# Changing a minibinder against a Streptomyces lipocalin

The target was a lipocalin/fatty-acid binding family protein from an unclassified Streptomyces.

Target sequence: MAEDIPHLIGKFELTSPEHYDAYLGAVGMGLAQRSLAVSAAPVDEFTATATGYRLRVRTALRTIIQEFELGVGFGWKNEAELDAKTTFTGSGDQGLVEVDLLDGGGAITVLWTPAPQGMTKVFSFGGATFTCAYKRIG

Starting binder sequence: MSRKEELKMMIREVKARIAKSEVRLDAMQKSGAPKKDINELKAEILADYDEKNALEEELAALN

Predicted structure:
């Protein structure tokens, strides 16, 4: 059976810019770009495709679009401009785990968890975690 | 020159302008410039990002 993430399908807007700013700093984004990135709330959108999913992340700085299948790795440049090889897998019956293997070494883990009116993303990098809350806007 | 090549050139120019402004912003933030001056430069850079994003959207629409 195909994995199902119905509560993560839709549009989500960041409501914790302070925690996202801290995450971006931890992965090496400079002060100027971080302050710009959090000036307008990022919006993450999942949609289903014929073979998997599309993730659209819009920030003040850029729009990033990824199409993928669960369990199938892909390369991309993330919202912090880091080159990564990334895999999404199911977590429980409603969430996702994202693992980003960075070209420069190390890994970012992101736990995507649905919530009643939105979702959370918990970023883990270098032994630290950053919990970012999002509200559903569509 | 095609519209596609024209858009690519315009995107490169806006990106270069943003990069220079970000160096200025970083220097102002590190030196403790007045918050008002920092916010004014941020607004200028964000407007440049809006321009870049609109150009990228137009380019993507040309397939």
């Amino acid at each position: 059976m195909a994995e199902d993430i119905p509560h993560l399908i839709g549009k989500f807007e960041l409501t914790s810019p302070e925690h996202y700013d801290a995450y971006l700093g931890a992965v090496g984004m400079g002060l100027a770009q971080r302050s710009l990135a959090v000036s307008a709330a990022p919006v993450d959108e999942f949609t289903a495709t014929a073979t998997g999913y599309r993730l659209r992340v819009r920030t003040a700085l850029r729009t990033i679009i990824q199409e993928f299948e669960l369990g199938v790795g892909f390369g991309w440049k993330n919202e912090a401009e880091l080159d990564a090889k990334t895999t999404f897998t199911g977590s429980g019956d409603q969430g996702l785990v994202e693992v980003d293997l960075l070209d420069g070494g190390g890994a970012i883990t992101v736990l995507w968890t649905p919530a009643p009116q939105g979702m959370t993303k918990v970023f883990s990098f270098g032994g630290a975690t950053f919990t970012c809350a999002y509200k559903r806007i569509g | 020159m095609s519209r596609k090549e024209e858009l690519k050139m315009m995107i490169r120019e806006v990106k270069a302008r943003i990069a220079k402004s970000e160096v200025r912003l970083d220097a102002m933030q590190k030196s403790g410039a007045p918050k008002k001056d920092i916010n004014e430069l941020k607004a200028e850079i964000l407007a440049d990002y809006d321009e870049k994003n609109a150009l990228e959207e137009e380019l993507a629409a040309l397939n």

The structures here were computed rather than measured, so every effect on binding is a prediction.

## Trial 1: K to V at position 52, N to Y at position 53

In the starting design, K52 and N53 on the binder's second helix hydrogen-bonded to the backbone of target L61 and A60, respectively. With both replaced, predicted binding was weaker, so the starting design remained the current lead.

V52 made no lasting contact. Y53 hydrogen-bonded to target R56 and leaned against target R58, which also formed a salt bridge with binder D50. These additions apparently did not repay the lost backbone bonds.

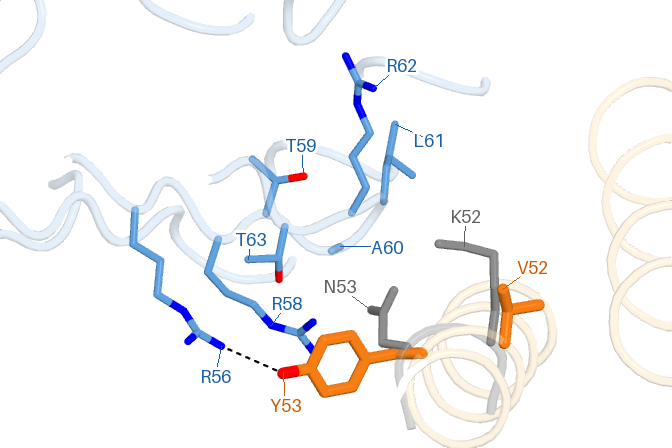
Positions 52 (K to V) and 53 (N to Y), old side chains gray and new ones orange, with target R56, R58, A60 and L61 in blue. Dashes in these pictures mark polar contacts in a single prediction; some don't hold up in repeat predictions, and the text doesn't count them.

## Trial 2: L to R at position 25, K to Y at position 42

Binder L25, on the first helix, lay against target A32 and L36, while K42, on the second, met target S35 and L36. The pair brought a large predicted loss.

The variant could not be placed reliably on the target. A charge at position 25 probably suited its nonpolar neighbors poorly, though the tyrosine may have contributed.

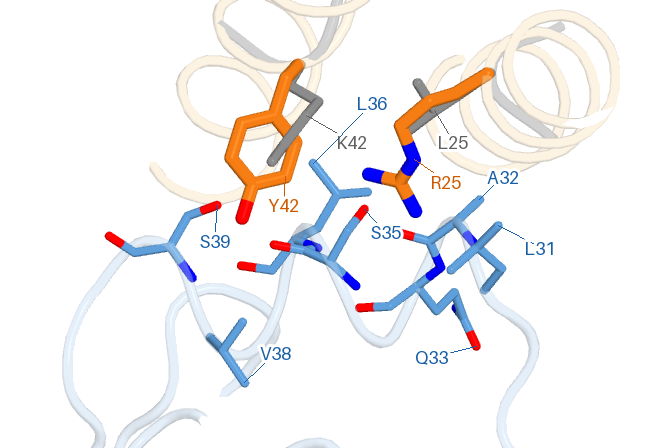
Positions 25 (L to R) and 42 (K to Y), overlaid on the earlier pose near target A32, S35 and L36.

## Trial 3: L to R at position 25, L to V at position 46

Both binder leucines touched target L36, and L46, on the second helix, also reached target S39. Predicted binding was far weaker than for the current lead.

Again no dependable arrangement emerged. The recurring arginine was a suspect, but the shorter valine may also have left target L36 less covered.

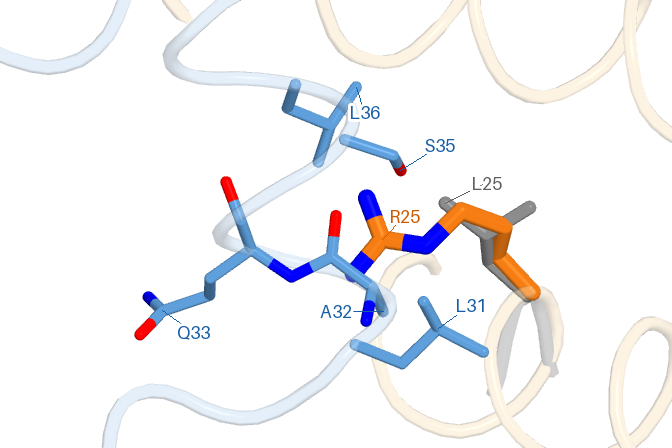
L to R at position 25, overlaid on the earlier pose near target A32 and L36.

## Trial 4: D to F at position 26, Y to F at position 49

D26, on the binder's first helix, only grazed target L31 and A32, while Y49, on the second, rested against target L61. Two phenylalanines produced a large predicted loss.

The complex was too uncertain to show why. Position 49 lost only a hydroxyl, whereas position 26 exchanged a charge for a bulky ring, but either could have mattered.

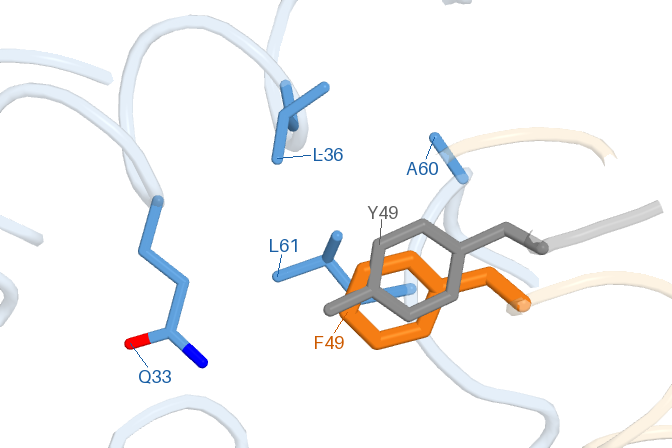
Y to F at position 49, with target Q33, L36, A60 and L61.

## Trial 5: E to D at position 22, Y to E at position 49

On the binder's first helix, E22 hydrogen-bonded to target Q33 and lay against it and L36. Binder Y49 covered target L61. Predicted binding became much weaker.

No trustworthy placement was found. Aspartate has less reach than glutamate, and a carboxylate at position 49 was probably a poor substitute for a ring beside leucine.

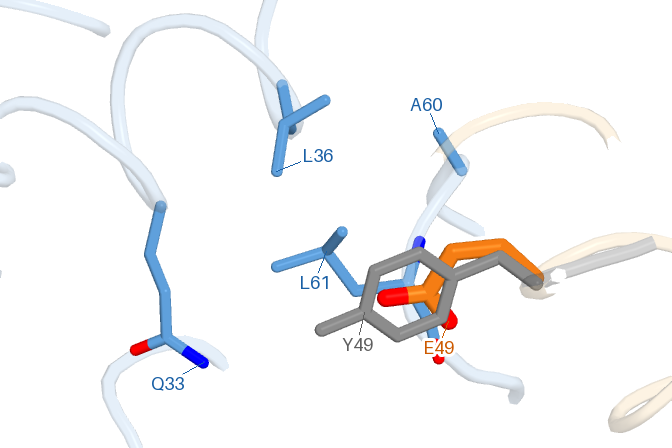
Y to E at position 49, superimposed on the earlier pose beside target Q33 and L61.

## Trial 6: E to S at position 22, K to L at position 42

Binder E22 and K42 both touched target L36, with E22 also bonding to target Q33. The result was a large predicted loss.

L42 preserved the contacts with target S35 and L36, but S22 lost the hydrogen bond and only brushed target A32 and L36. That suggested serine was too short, although it was never tested alone.

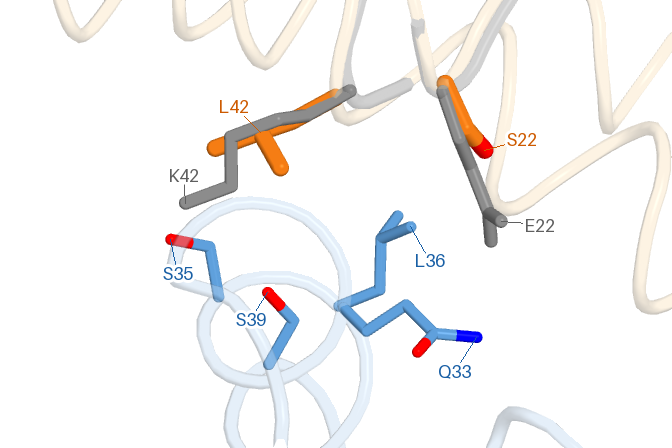
Positions 22 (E to S) and 42 (K to L), with target Q33, S35 and L36.

## Trial 7: Q to F at position 29, L to T at position 46

Q29, on the binder's first helix, touched target L31 and hydrogen-bonded to target S35 and the A32 backbone. Binder L46 met target L36 and S39. This variant's predicted binding was weaker.

F29 rested against target L31 and S35 without those bonds, while T46 scarcely reached target L36. Either the missing bonds or the thinner packing could explain the loss.

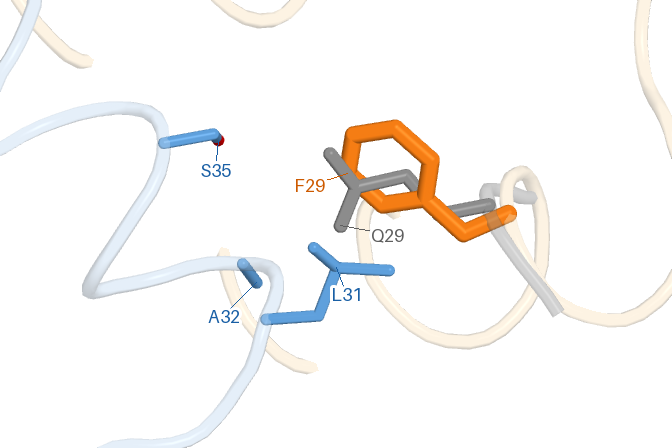
Q to F at position 29, with target L31, A32 and S35.

## Trial 8: D to E at position 26, Y to D at position 49

Binder D26 had only marginal contact with target L31 and A32, whereas Y49 sat against target L61. A large predicted loss followed.

The binder's placement was unresolved. Since position 26 kept its charge, the likelier cause was replacing an aromatic ring with a small acid beside a hydrophobic residue.

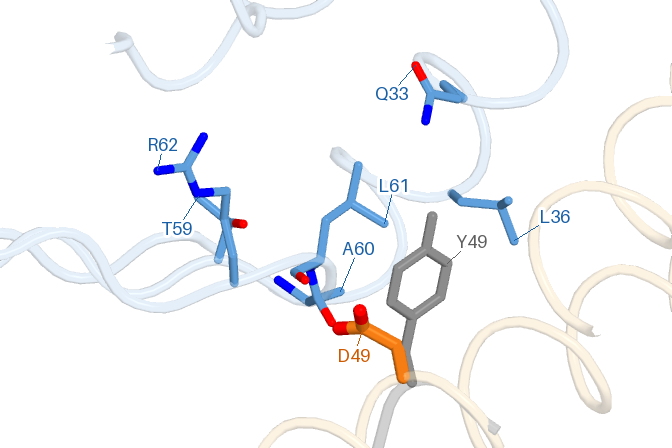
Y to D at position 49, overlaid on the earlier pose near target A60 and L61.

## Trial 9: L to E at position 25, K to F at position 42

Binder L25 and K42 approached target L36 from different helices. Replacing them left predicted binding far weaker.

There were no reliable new contacts to inspect. Both signs of charge had now fared badly at position 25, consistent with a need for nonpolar packing, though each came with a second change.

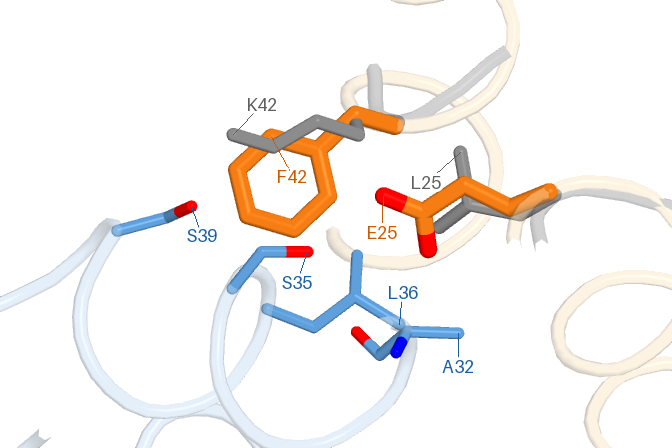
Positions 25 (L to E) and 42 (K to F), laid over the earlier pose near target A32, S35 and L36.

## Trial 10: E to L at position 22, Y to S at position 49

Binder E22 supplied the hydrogen bond to target Q33, and Y49 the packing against target L61. The predicted loss was large.

L22 merely skimmed target A32 and L36, and S49 hydrogen-bonded to the target's A60 backbone. Elsewhere, binder L46 reached target A60, while binder N53 touched target R58 and D50 formed a salt bridge with it. The new contacts seemingly mattered less than those surrendered.

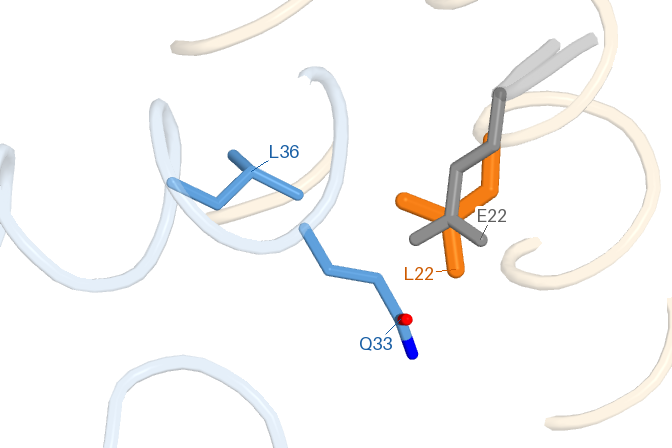
E to L at position 22, with target Q33 and L36.

## Trial 11: D to R at position 26, K to H at position 42

Binder D26 sat at the fringe of target L31 and A32, and K42 lay along target S35 and L36. Predicted binding came out much weaker.

The model settled on no convincing complex. Histidine lacks lysine's flexible reach, but its effect could not be separated from the charge reversal at position 26.

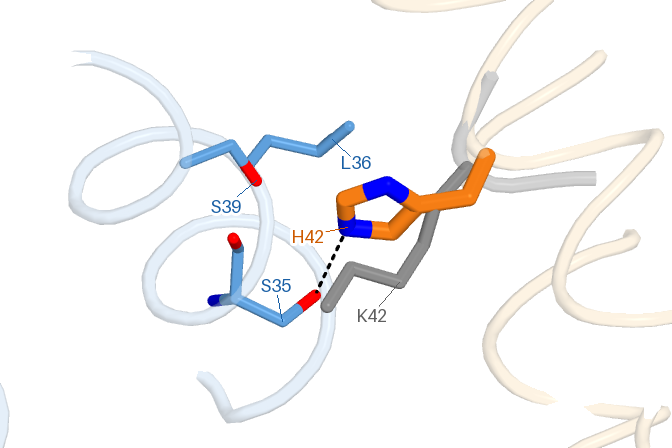
K to H at position 42, with target S35, L36 and S39.

## Trial 12: L to D at position 46, K to A at position 52

Binder L46 contacted target L36 and S39, while K52 bonded to the backbone of target L61. These changes caused a large predicted loss.

The geometry was uncertain. Burying aspartate against leucine would strip water from its charge without compensation, and alanine's side chain cannot form a hydrogen bond.

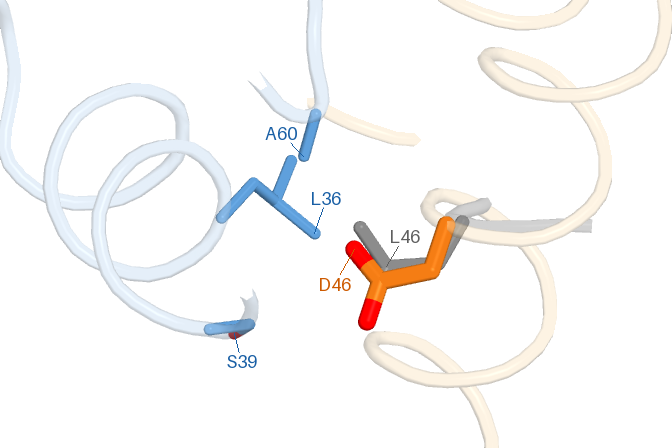
L to D at position 46, superimposed on the earlier pose near target L36, S39 and A60.

## Trial 13: L to V at position 46, Y to I at position 49

Binder L46 and Y49 rested against target L36 and L61, respectively. With two nonpolar replacements, predicted binding was far weaker.

No credible binding arrangement resulted, suggesting that hydrophobicity alone was insufficient. Valine and isoleucine branch close to the backbone, which alters the shape they present from a helix.

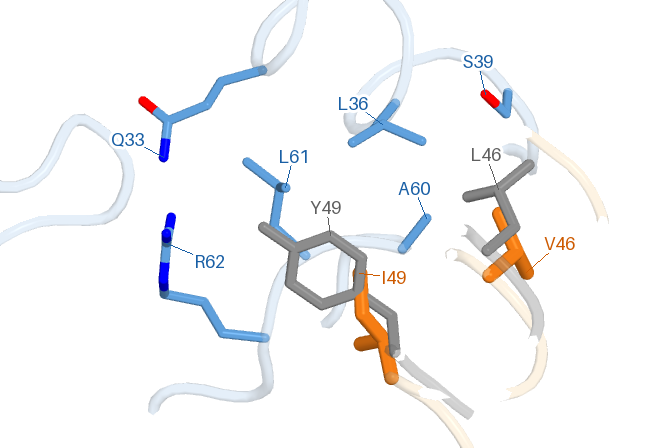
Positions 46 (L to V) and 49 (Y to I), with target L36, S39 and L61.

## Trial 14: K to R at position 42, L to F at position 46

Binder K42 and L46, about one helical turn apart, shared target L36. Enlarging both gave a large predicted loss.

The variant had no well-defined position on the target. Charge and hydrophobic character were preserved, so crowding was a plausible explanation.

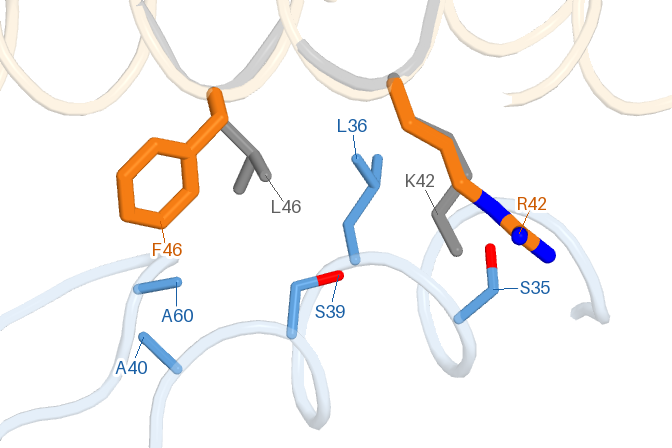
Positions 42 (K to R) and 46 (L to F), overlaid on the earlier pose near target S35, L36 and S39.

## Trial 15: E to Q at position 22, L to V at position 25

Binder E22 engaged target Q33 and L36, and L25 covered target A32 and L36. Predicted binding proved much weaker than for the current lead.

The new contacts could not be established. Glutamine can still hydrogen-bond, so the lost charge or valine's shorter reach may have been responsible.

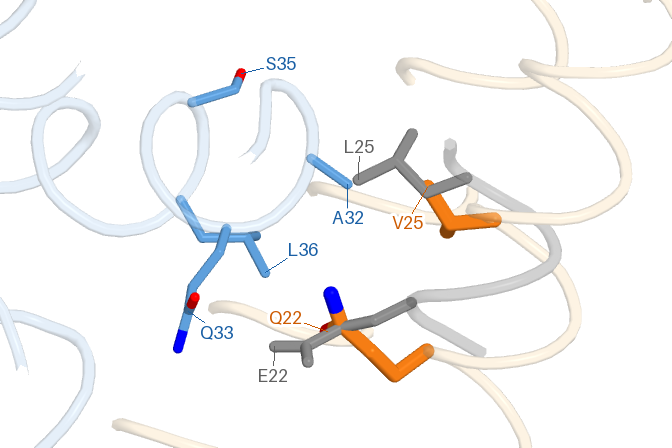
Positions 22 (E to Q) and 25 (L to V), with target A32, Q33 and L36.

## Trial 16: Q to L at position 29, I to T at position 45

Binder Q29 touched target L31 and bonded to target S35 and the A32 backbone. I45, on the binder's second helix, met target L36. The pair yielded a predicted gain, and this variant became the current lead.

L29 gave up the bonds but stayed against target L31, and T45 retained target L36. Binder K42 gained hydrogen bonds to target S35 and S39. Leucine may have matched its nonpolar neighbor while lysine took over the serine. Since trial 7 sacrificed the same bonds, its loss more likely reflected phenylalanine's shape or the threonine at position 46.

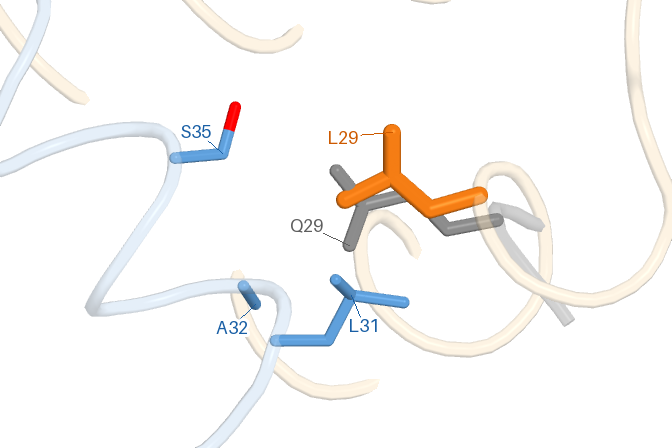
Q to L at position 29, with target L31, A32 and S35.

## Trial 17: N to D at position 53, E to Q at position 57

In the current lead, binder N53 only grazed target T59 through R62, and E57, farther along the second helix, had no persistent contact. Predicted binding was stronger, and both changes were carried forward.

D53 formed a salt bridge with target R58, nestled against target R62 and T63, and hydrogen-bonded to T63's backbone and side chain. Q57 just brushed that threonine. Binder D50 also paired with target R58, while K42 lost its bond to target S39. The contacts suggested that aspartate drove the gain by complementing the arginine's charge, as trial 1's tyrosine could not, but neither change was isolated.

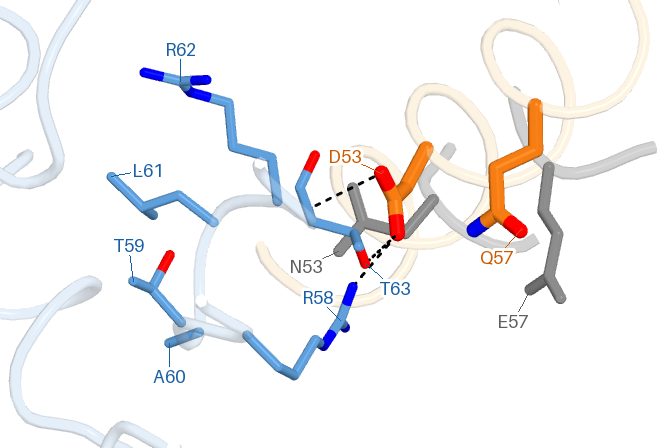
Positions 53 (N to D) and 57 (E to Q), with target R58, R62 and T63.

## Trial 18: L to Y at position 25, Y to I at position 49

Binder L25 lay against target A32 and L36, while Y49 touched target L61 and by now hydrogen-bonded to target Q33. The predicted loss was large, so the current lead was kept.

This variant could not be positioned with confidence. Tyrosine may have crowded position 25, and isoleucine offered neither a ring nor a hydroxyl at position 49.

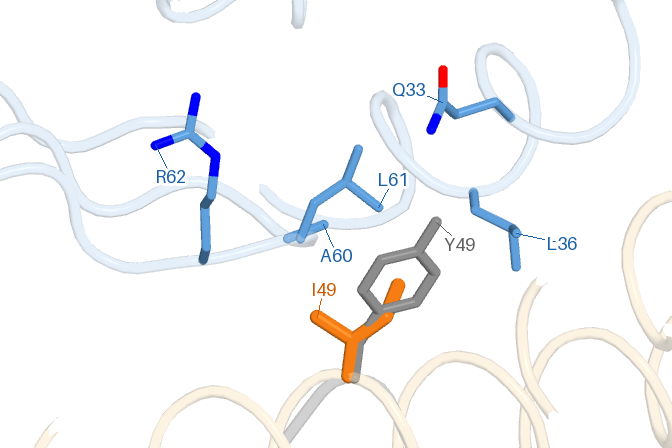
Y to I at position 49, laid over the earlier pose near target Q33 and L61.

## The resulting design

The best design came from trial 17, with far stronger predicted binding than the start and a confidently modeled interface. It carried Q to L at position 29, I to T at position 45, N to D at position 53 and E to Q at position 57.

Final binder sequence: MSRKEELKMMIREVKARIAKSEVRLDAMLKSGAPKKDINELKAETLADYDEKDALEQELAALN

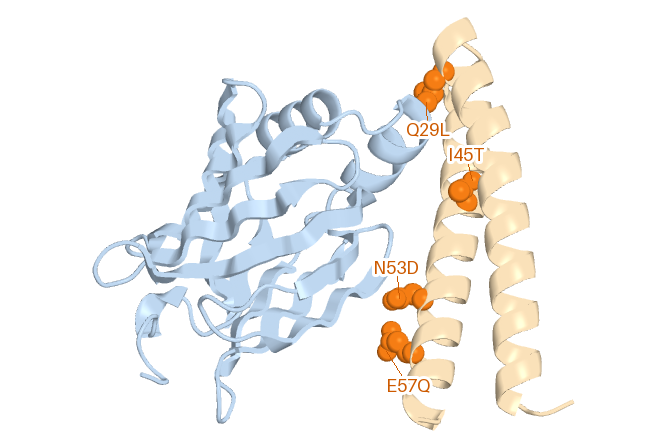
The whole final complex, with the target pale blue, the binder pale orange and the side chains that differ from the start as orange spheres.

## What this target wants from a binder

The predictions favored close packing around target L36, with leucines at binder positions 25 and 46, supported by E22, K42 and T45. They also favored leucine at position 29 against target L31, lysine at 42 bonding to target S35, and tyrosine at 49 spanning target Q33 and L61.

Beside that patch, they favored aspartates at binder positions 50 and 53 facing target R58, with D53 also bonding to target T63. The D50 bridge appeared in losing variants too, so it was no guarantee of a predicted gain.

They disfavored charged, shorter or aromatic replacements for binder L25 and L46, and every tested replacement of E22, D26, K42, Y49 or K52. Because all changes came in pairs, these preferences are best read as patterns across trials, with each residue's share uncertain.